The target is Hypoxic response protein 1, from bacteria.

Target sequence: MDVKEIMTPNPEYLLATSTLSDAAKKMRELDTGFLPIGDRATDKLIGTITDRDIVICGLAAGKDLNTPVENVMHKGVFYCFENDDVRKASKYMRENQIRRLVVLNDDKKLTGVLSLGDIAVNCPEERIKGETLEEISKH

Starting nanobody, numbered sequentially along the chain: QLQLVESGGGLVQAGGSMRLSCAASGTISNYGVGWHRQAPGKQRELVAKIYQPSIYYDDSVKGRFTISRDNTKNTVYLQMNSLKVEDTAVYYCAADEYPGGPWDYWGQGTQVTVSS

Modelled complex:
Amino acid sequence: MDVKEIMTPNPEYLLATSTLSDAAKKMRELDTGFLPIGDRATDKLIGTITDRDIVICGLAAGKDLNTPVENVMHKGVFYCFENDDVRKASKYMRENQIRRLVVLNDDKKLTGVLSLGDIAVNCPEERIKGETLEEISKH
Amino acid sequence: QLQLVESGGGLVQAGGSMRLSCAASGTISNYGVGWHRQAPGKQRELVAKIYQPSIYYDDSVKGRFTISRDNTKNTVYLQMNSLKVEDTAVYYCAADEYPGGPWDYWGQGTQVTVSS
């Protein structure tokens, strides 16, 4: 089973210079709590941001809504490819205690996100393993 | 800022083996790394890449070439077995820290020549 068969298709990333307000609005528009962050000039994915990051690392830390996301984001991206085997991707998530992978096509372009939720719905055996890791890696 | 230096190339007889090394000037454990080659008059082509959790091989080299990484030495290797004259090319190491887009860093290349 390939990652692209169960992933959430989402070719959009937020620019590093976008504000926390822009990030929150995009999350509402896409009904997601997680966005990849990229650089338009290079098309590189340079980080990720969650709705929790905006609240805890942004607002609670005294930053205002005009703060660029690059000042709050997690640097670096955990990722896989569309044609990777889901079991390999699931193992990678468990080993690194992460809940989501950014998904790229063979041209290294963003195509979606693989989450523990996607695995739970589509891969019952891997769902049990993923739920255990989610409980361990809650932070 | 990251510098990549390829080594290990040279002349080898068809059917032989050779190992290329790509030494990085800093930590590359979380980088994507690819070996590319360019034969005379041809465009540069990806031969193999290591992007955790993924390893890719071009169909022309599957089963003959193996890419591996030694993070303690900041080095990526390409083990080339059962070499063919068609494998003659300049081999380049490339790396990117962030996925997507073009490769960030390139080495200068090492010549591999396979004689019949």

All structures and effects on binding described here are computed predictions, and none is measured.

## Round 1: W103Q

In the W103Q variant, predicted recognition of the target is poorer than in the starting design, which remains the incumbent. W103, in CDR3, only grazes target K44 and K108, yet glutamine leaves the binder without a reliable pose. Such light contacts do not explain the loss.

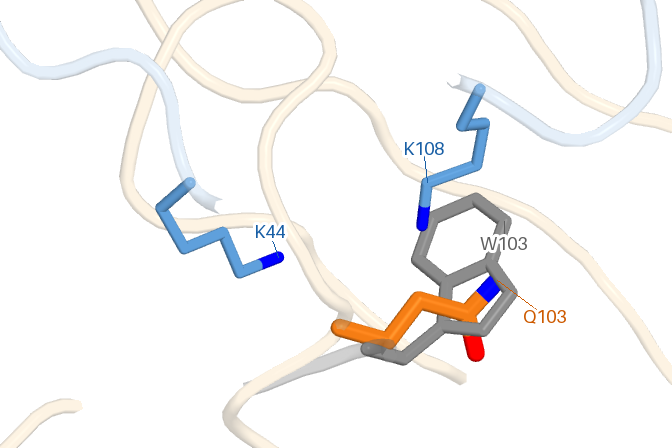
W103Q laid onto the earlier pose near target K44 and K108, with the old side chain gray, the new one orange and target residues blue. Each close-up shows one of several predicted models, with close polar atoms joined by dashes; a bond that most other predictions lack is treated as absent in the text.

## Round 2: G101L

The predicted effect of G101L is that binding gets weaker. The backbone of G101, in CDR3, hydrogen-bonds to the backbone of target D43 and to target K108. The leucine variant cannot be placed with confidence, perhaps because this stretch of loop relies on glycine's small size and backbone freedom.

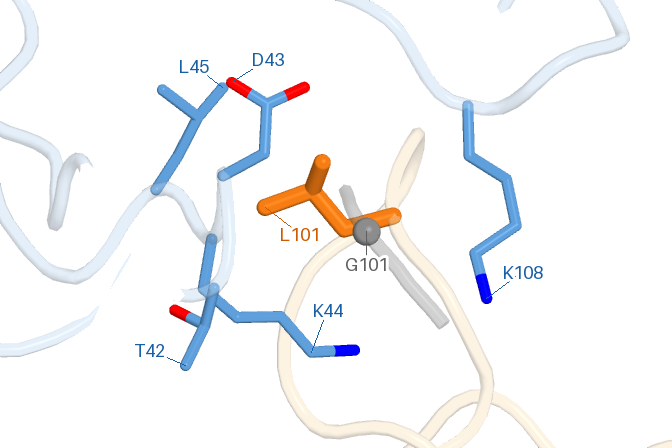
G101L laid onto the earlier pose beside target D43, K44 and K108.

## Round 3: K49Q

Between K49Q and the incumbent, the advantage in modelled binding goes to the variant, which is carried forward. In CDR2, K49 rests against target F81, whereas glutamine hydrogen-bonds to target K108. Replacing a positive charge with a neutral amide plausibly suits a site near a lysine. Binder Y51 gains packing against target K108, while binder D96 and G101 lose their salt bridge and hydrogen bond to it, respectively. Binder P53 adds packing and a backbone hydrogen bond with target K88.

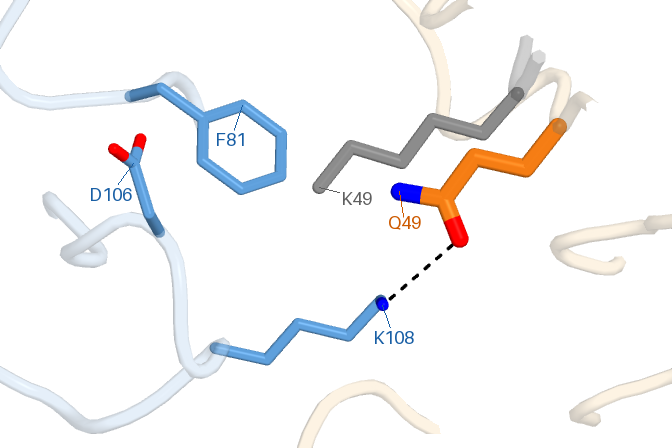
K49Q with target F81, D106 and K108.

## Round 4: Y98V

Following Y98V, predicted binding is sharply reduced. Y98, in CDR3, lies against target K44, L45, I46 and G76, and its backbone hydrogen-bonds to that lysine. Valine gives no dependable pose; although hydrophobic, it is probably too short to cover the same surface as the ring.

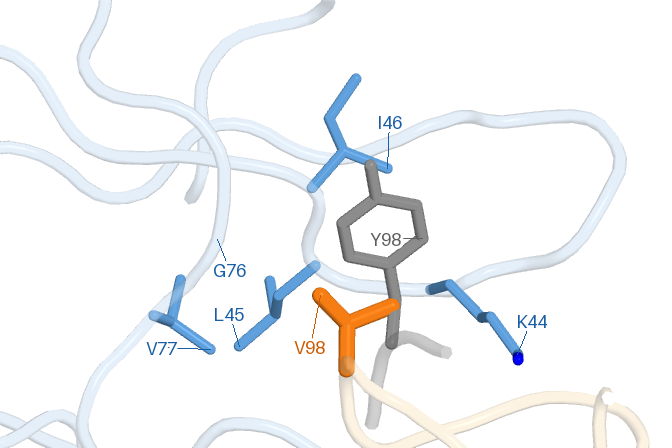
Y98V with target K44, L45, I46 and G76.

## Round 5: S54Y

The expected outcome of S54Y is a loss in binding strength. S54, in CDR2, touches target F81 and hydrogen-bonds to target D84. With tyrosine, the binder's placement becomes uncertain. A hydroxyl is retained, but the bulky ring may hold it too far out to reproduce serine's bond.

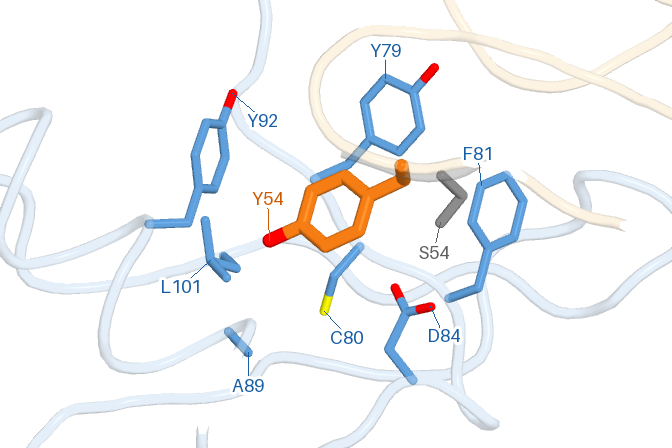
S54Y with target C80, F81, D84 and Y92.

## Round 6: P99E

The P99E variant is predicted to be a far worse binder than the incumbent. P99, in CDR3, sits against target Y79 and forms a main-chain hydrogen bond with target L45. No credible complex emerges with glutamate, which may loosen the loop while putting a charge where a nonpolar ring fits.

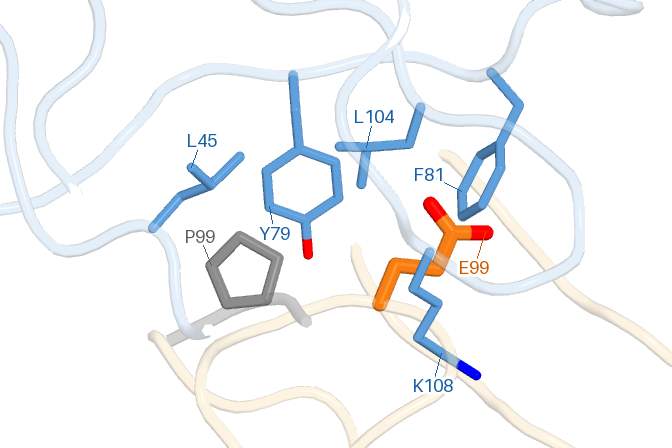
P99E laid onto the earlier pose near target L45, Y79 and F81.

## Round 7: Y98Q

In the Y98Q variant, modelled recognition is much poorer than in the incumbent. Tyrosine's packing across target K44, L45, I46 and G76 gives way to an uncertain pose. Since flexible, polar glutamine and compact, nonpolar valine both fare badly, this CDR3 position appears to need a broad aromatic face.

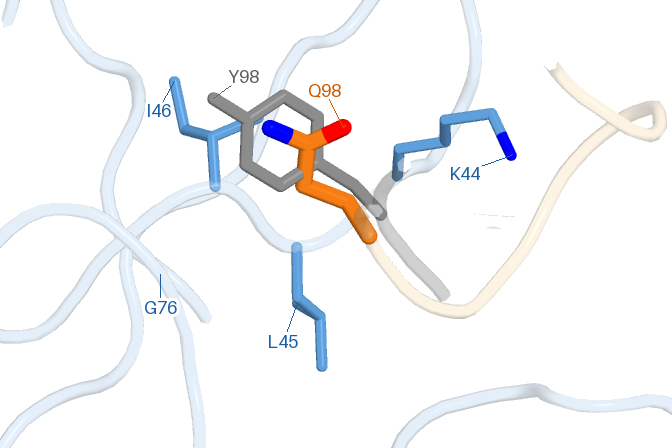
Y98Q with target K44, L45, I46 and G76.

## Round 8: Y51L

The computed effect of Y51L is that binding weakens. In the incumbent, this CDR2 tyrosine contacts target Y79, F81 and K108; the leucine variant has no trustworthy placement. A flat ring may suit these aromatic and lysine side chains better than a branched aliphatic group, though the missing hydroxyl could also matter.

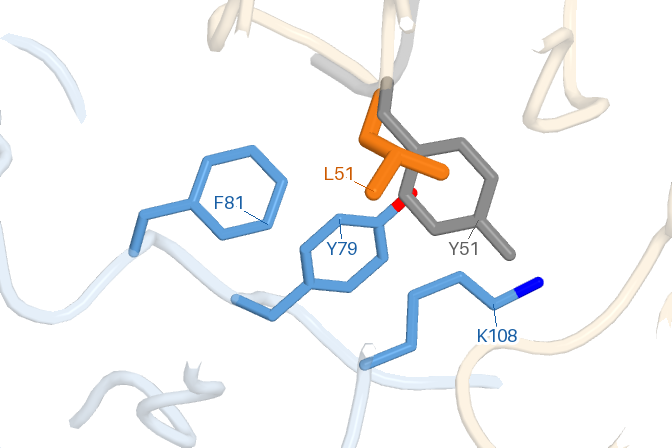
Y51L with target Y79, F81 and K108.

## Round 9: Q52Y

Between Q52Y and the incumbent, predicted binding favors the incumbent. Q52, in CDR2, only brushes target Y79 and Y92. A tyrosine could in principle stack with such neighbors, but the variant finds no well-supported pose, and the contacts leave the cause unclear.

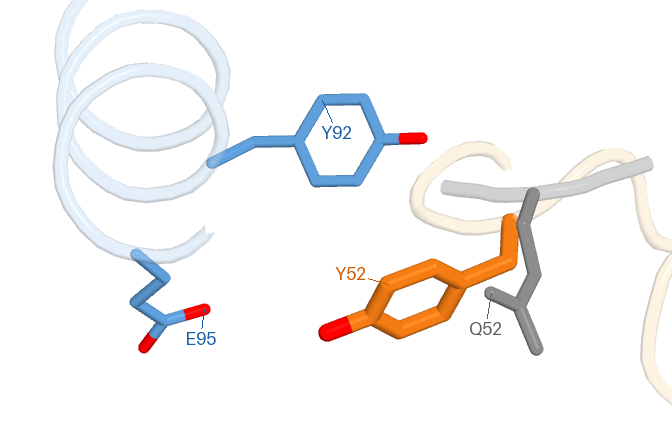
Q52Y with target Y92 and E95.

## Round 10: G100L

Following G100L, modelled binding is greatly reduced. G100, in CDR3, makes a backbone hydrogen bond to target K44, and with leucine the complex is poorly defined. The added side chain may obstruct the loop's close approach or disfavor a turn that glycine allows.

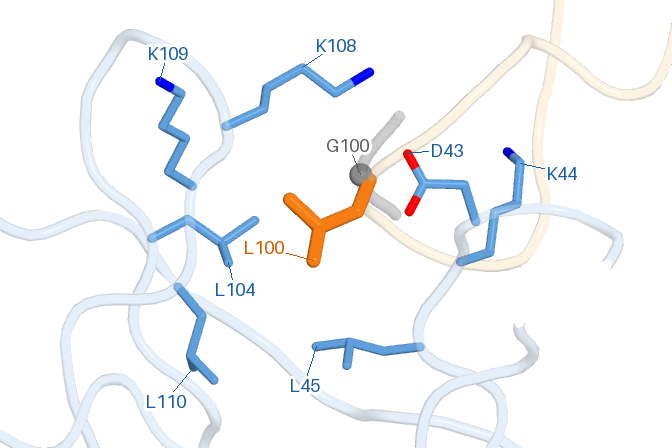
G100L with target K44, L45, L104 and K108.

## Round 11: G101V

The predicted outcome of G101V is a loss of affinity. In the current incumbent, G101 of CDR3 only skims target T42, D43 and K44. Valine packs against target D107 and K108, and that lysine gains hydrogen bonds with binder Y51 and G100 and a salt bridge with binder D96. Binder P53 loses its hydrogen bond to target K88. The mostly added contacts do not explain the decline, but together with G101L it suggests a preference for glycine.

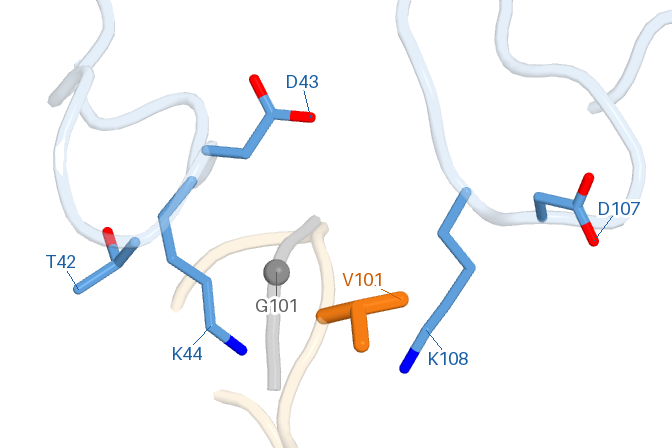
G101V with target D43, K44, D107 and K108.

## Round 12: P53F

The P53F variant is predicted to be a far better binder than the incumbent and replaces it. In CDR2, proline contacts target C80, K88 and Y92. Phenylalanine keeps this packing and extends it to target D84, A89 and L101, although the backbone hydrogen bond to target K88 disappears. The larger ring probably fills the site beside the target helix more completely.

Nearby, binder Q49 gains contact with target F81, and binder S54 with target C80. Binder Y51 trades its packing against target F81 and K108 for a hydrogen bond to the backbone of target V77.

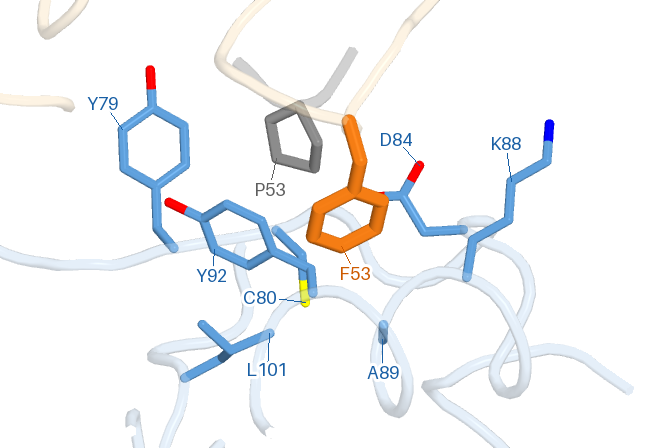
P53F with target C80, D84, K88, A89, Y92 and L101.

## Round 13: F53L

In the F53L variant, predicted recognition is poorer than in the incumbent. Leucine still meets target C80, D84, K88 and Y92 but misses A89 and L101, suggesting that a smaller hydrophobic group fills the site only partly. The accompanying changes at binder Q49, Y51 and S54 from round 12 reverse, and binder Q52 takes over the hydrogen bond to target V77.

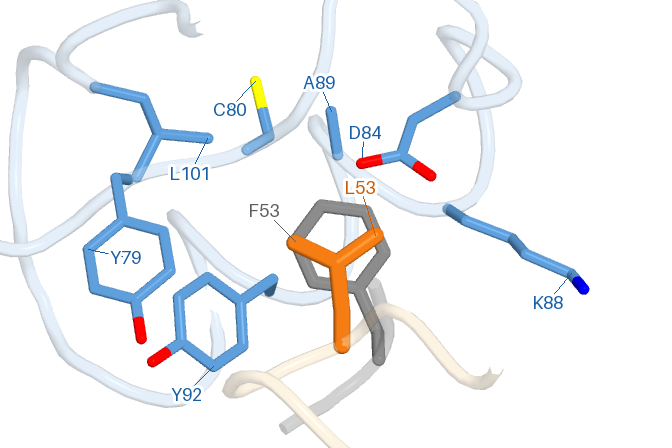
F53L with target C80, K88, A89, Y92 and L101.

## Round 14: F53Q

The expected effect of F53Q is that binding gets much weaker. Glutamine loses the packing made by phenylalanine and has only glancing contact with target F78 and N96. Binder S54 also loses its contact with target C80 and its hydrogen bond to target D84. A polar amide seems ill suited to a site that accommodates nonpolar bulk.

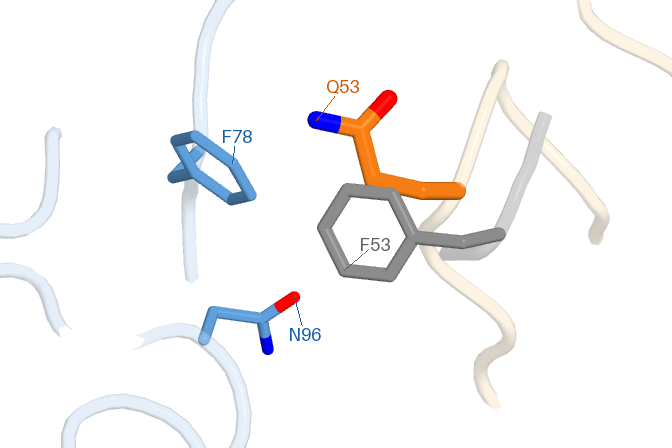
F53Q near target F78 and N96, with the old binder laid onto the new pose.

## Round 15: G32L

Between G32L and the incumbent, a large advantage in predicted binding goes to the variant, and the swap is kept. G32, in CDR1, scarcely reaches target Y79, whereas leucine settles against target F81, plausibly covering aromatic surface that glycine cannot. Binder G101 regains its backbone hydrogen bond to target K108. The gain comes despite lost contacts between binder Q49, Y51 and F53 and target F81, V77 and L101, respectively.

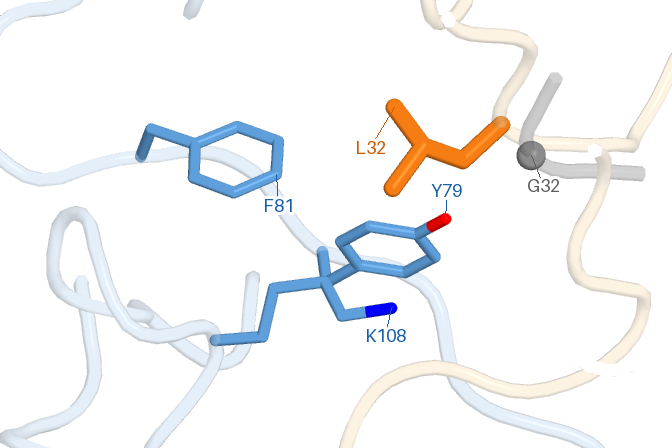
G32L with target Y79, F81 and K108.

## Final design and target preferences

The best design carries K49Q, P53F and G32L and ranks far above the start in predicted binding, with a confidently modelled interface.

Final sequence: QLQLVESGGGLVQAGGSMRLSCAASGTISNYLVGWHRQAPGKQRELVAQIYQFSIYYDDSVKGRFTISRDNTKNTVYLQMNSLKVEDTAVYYCAADEYPGGPWDYWGQGTQVTVSS

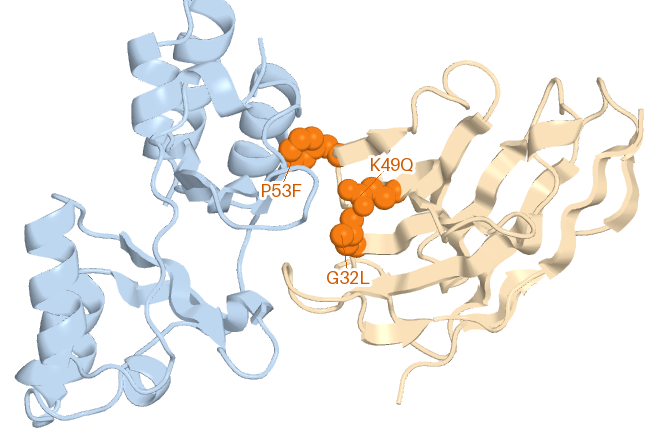
The final complex, with the target pale blue, the binder pale orange and side chains that differ from the start as orange spheres.

The predictions favor hydrophobic cover for the target's aromatic surface. Binder L32 meets target F81, binder Y51 meets target Y79, and binder F53 lies among target C80, D84, K88, A89 and Y92. At binder position 53, phenylalanine outranks leucine and far outranks proline and glutamine. A small hydrogen-bonding serine suits position 54, opposite target D84. Neutral glutamine is preferred to lysine at position 49, although it is not among the final model's contacts.

In CDR3, the predictions favor keeping aromatic Y98, rigid P99 and the glycines at 100 and 101. This segment makes backbone hydrogen bonds with target D43, K44, L45 and K108, while the binder's acidic D96 and D104, never varied here, form salt bridges to the target's lysines. The swaps to avoid are those that add bulk at binder positions 52, 54, 100 or 101, or remove the rings at 51, 53, 98, 99 or 103.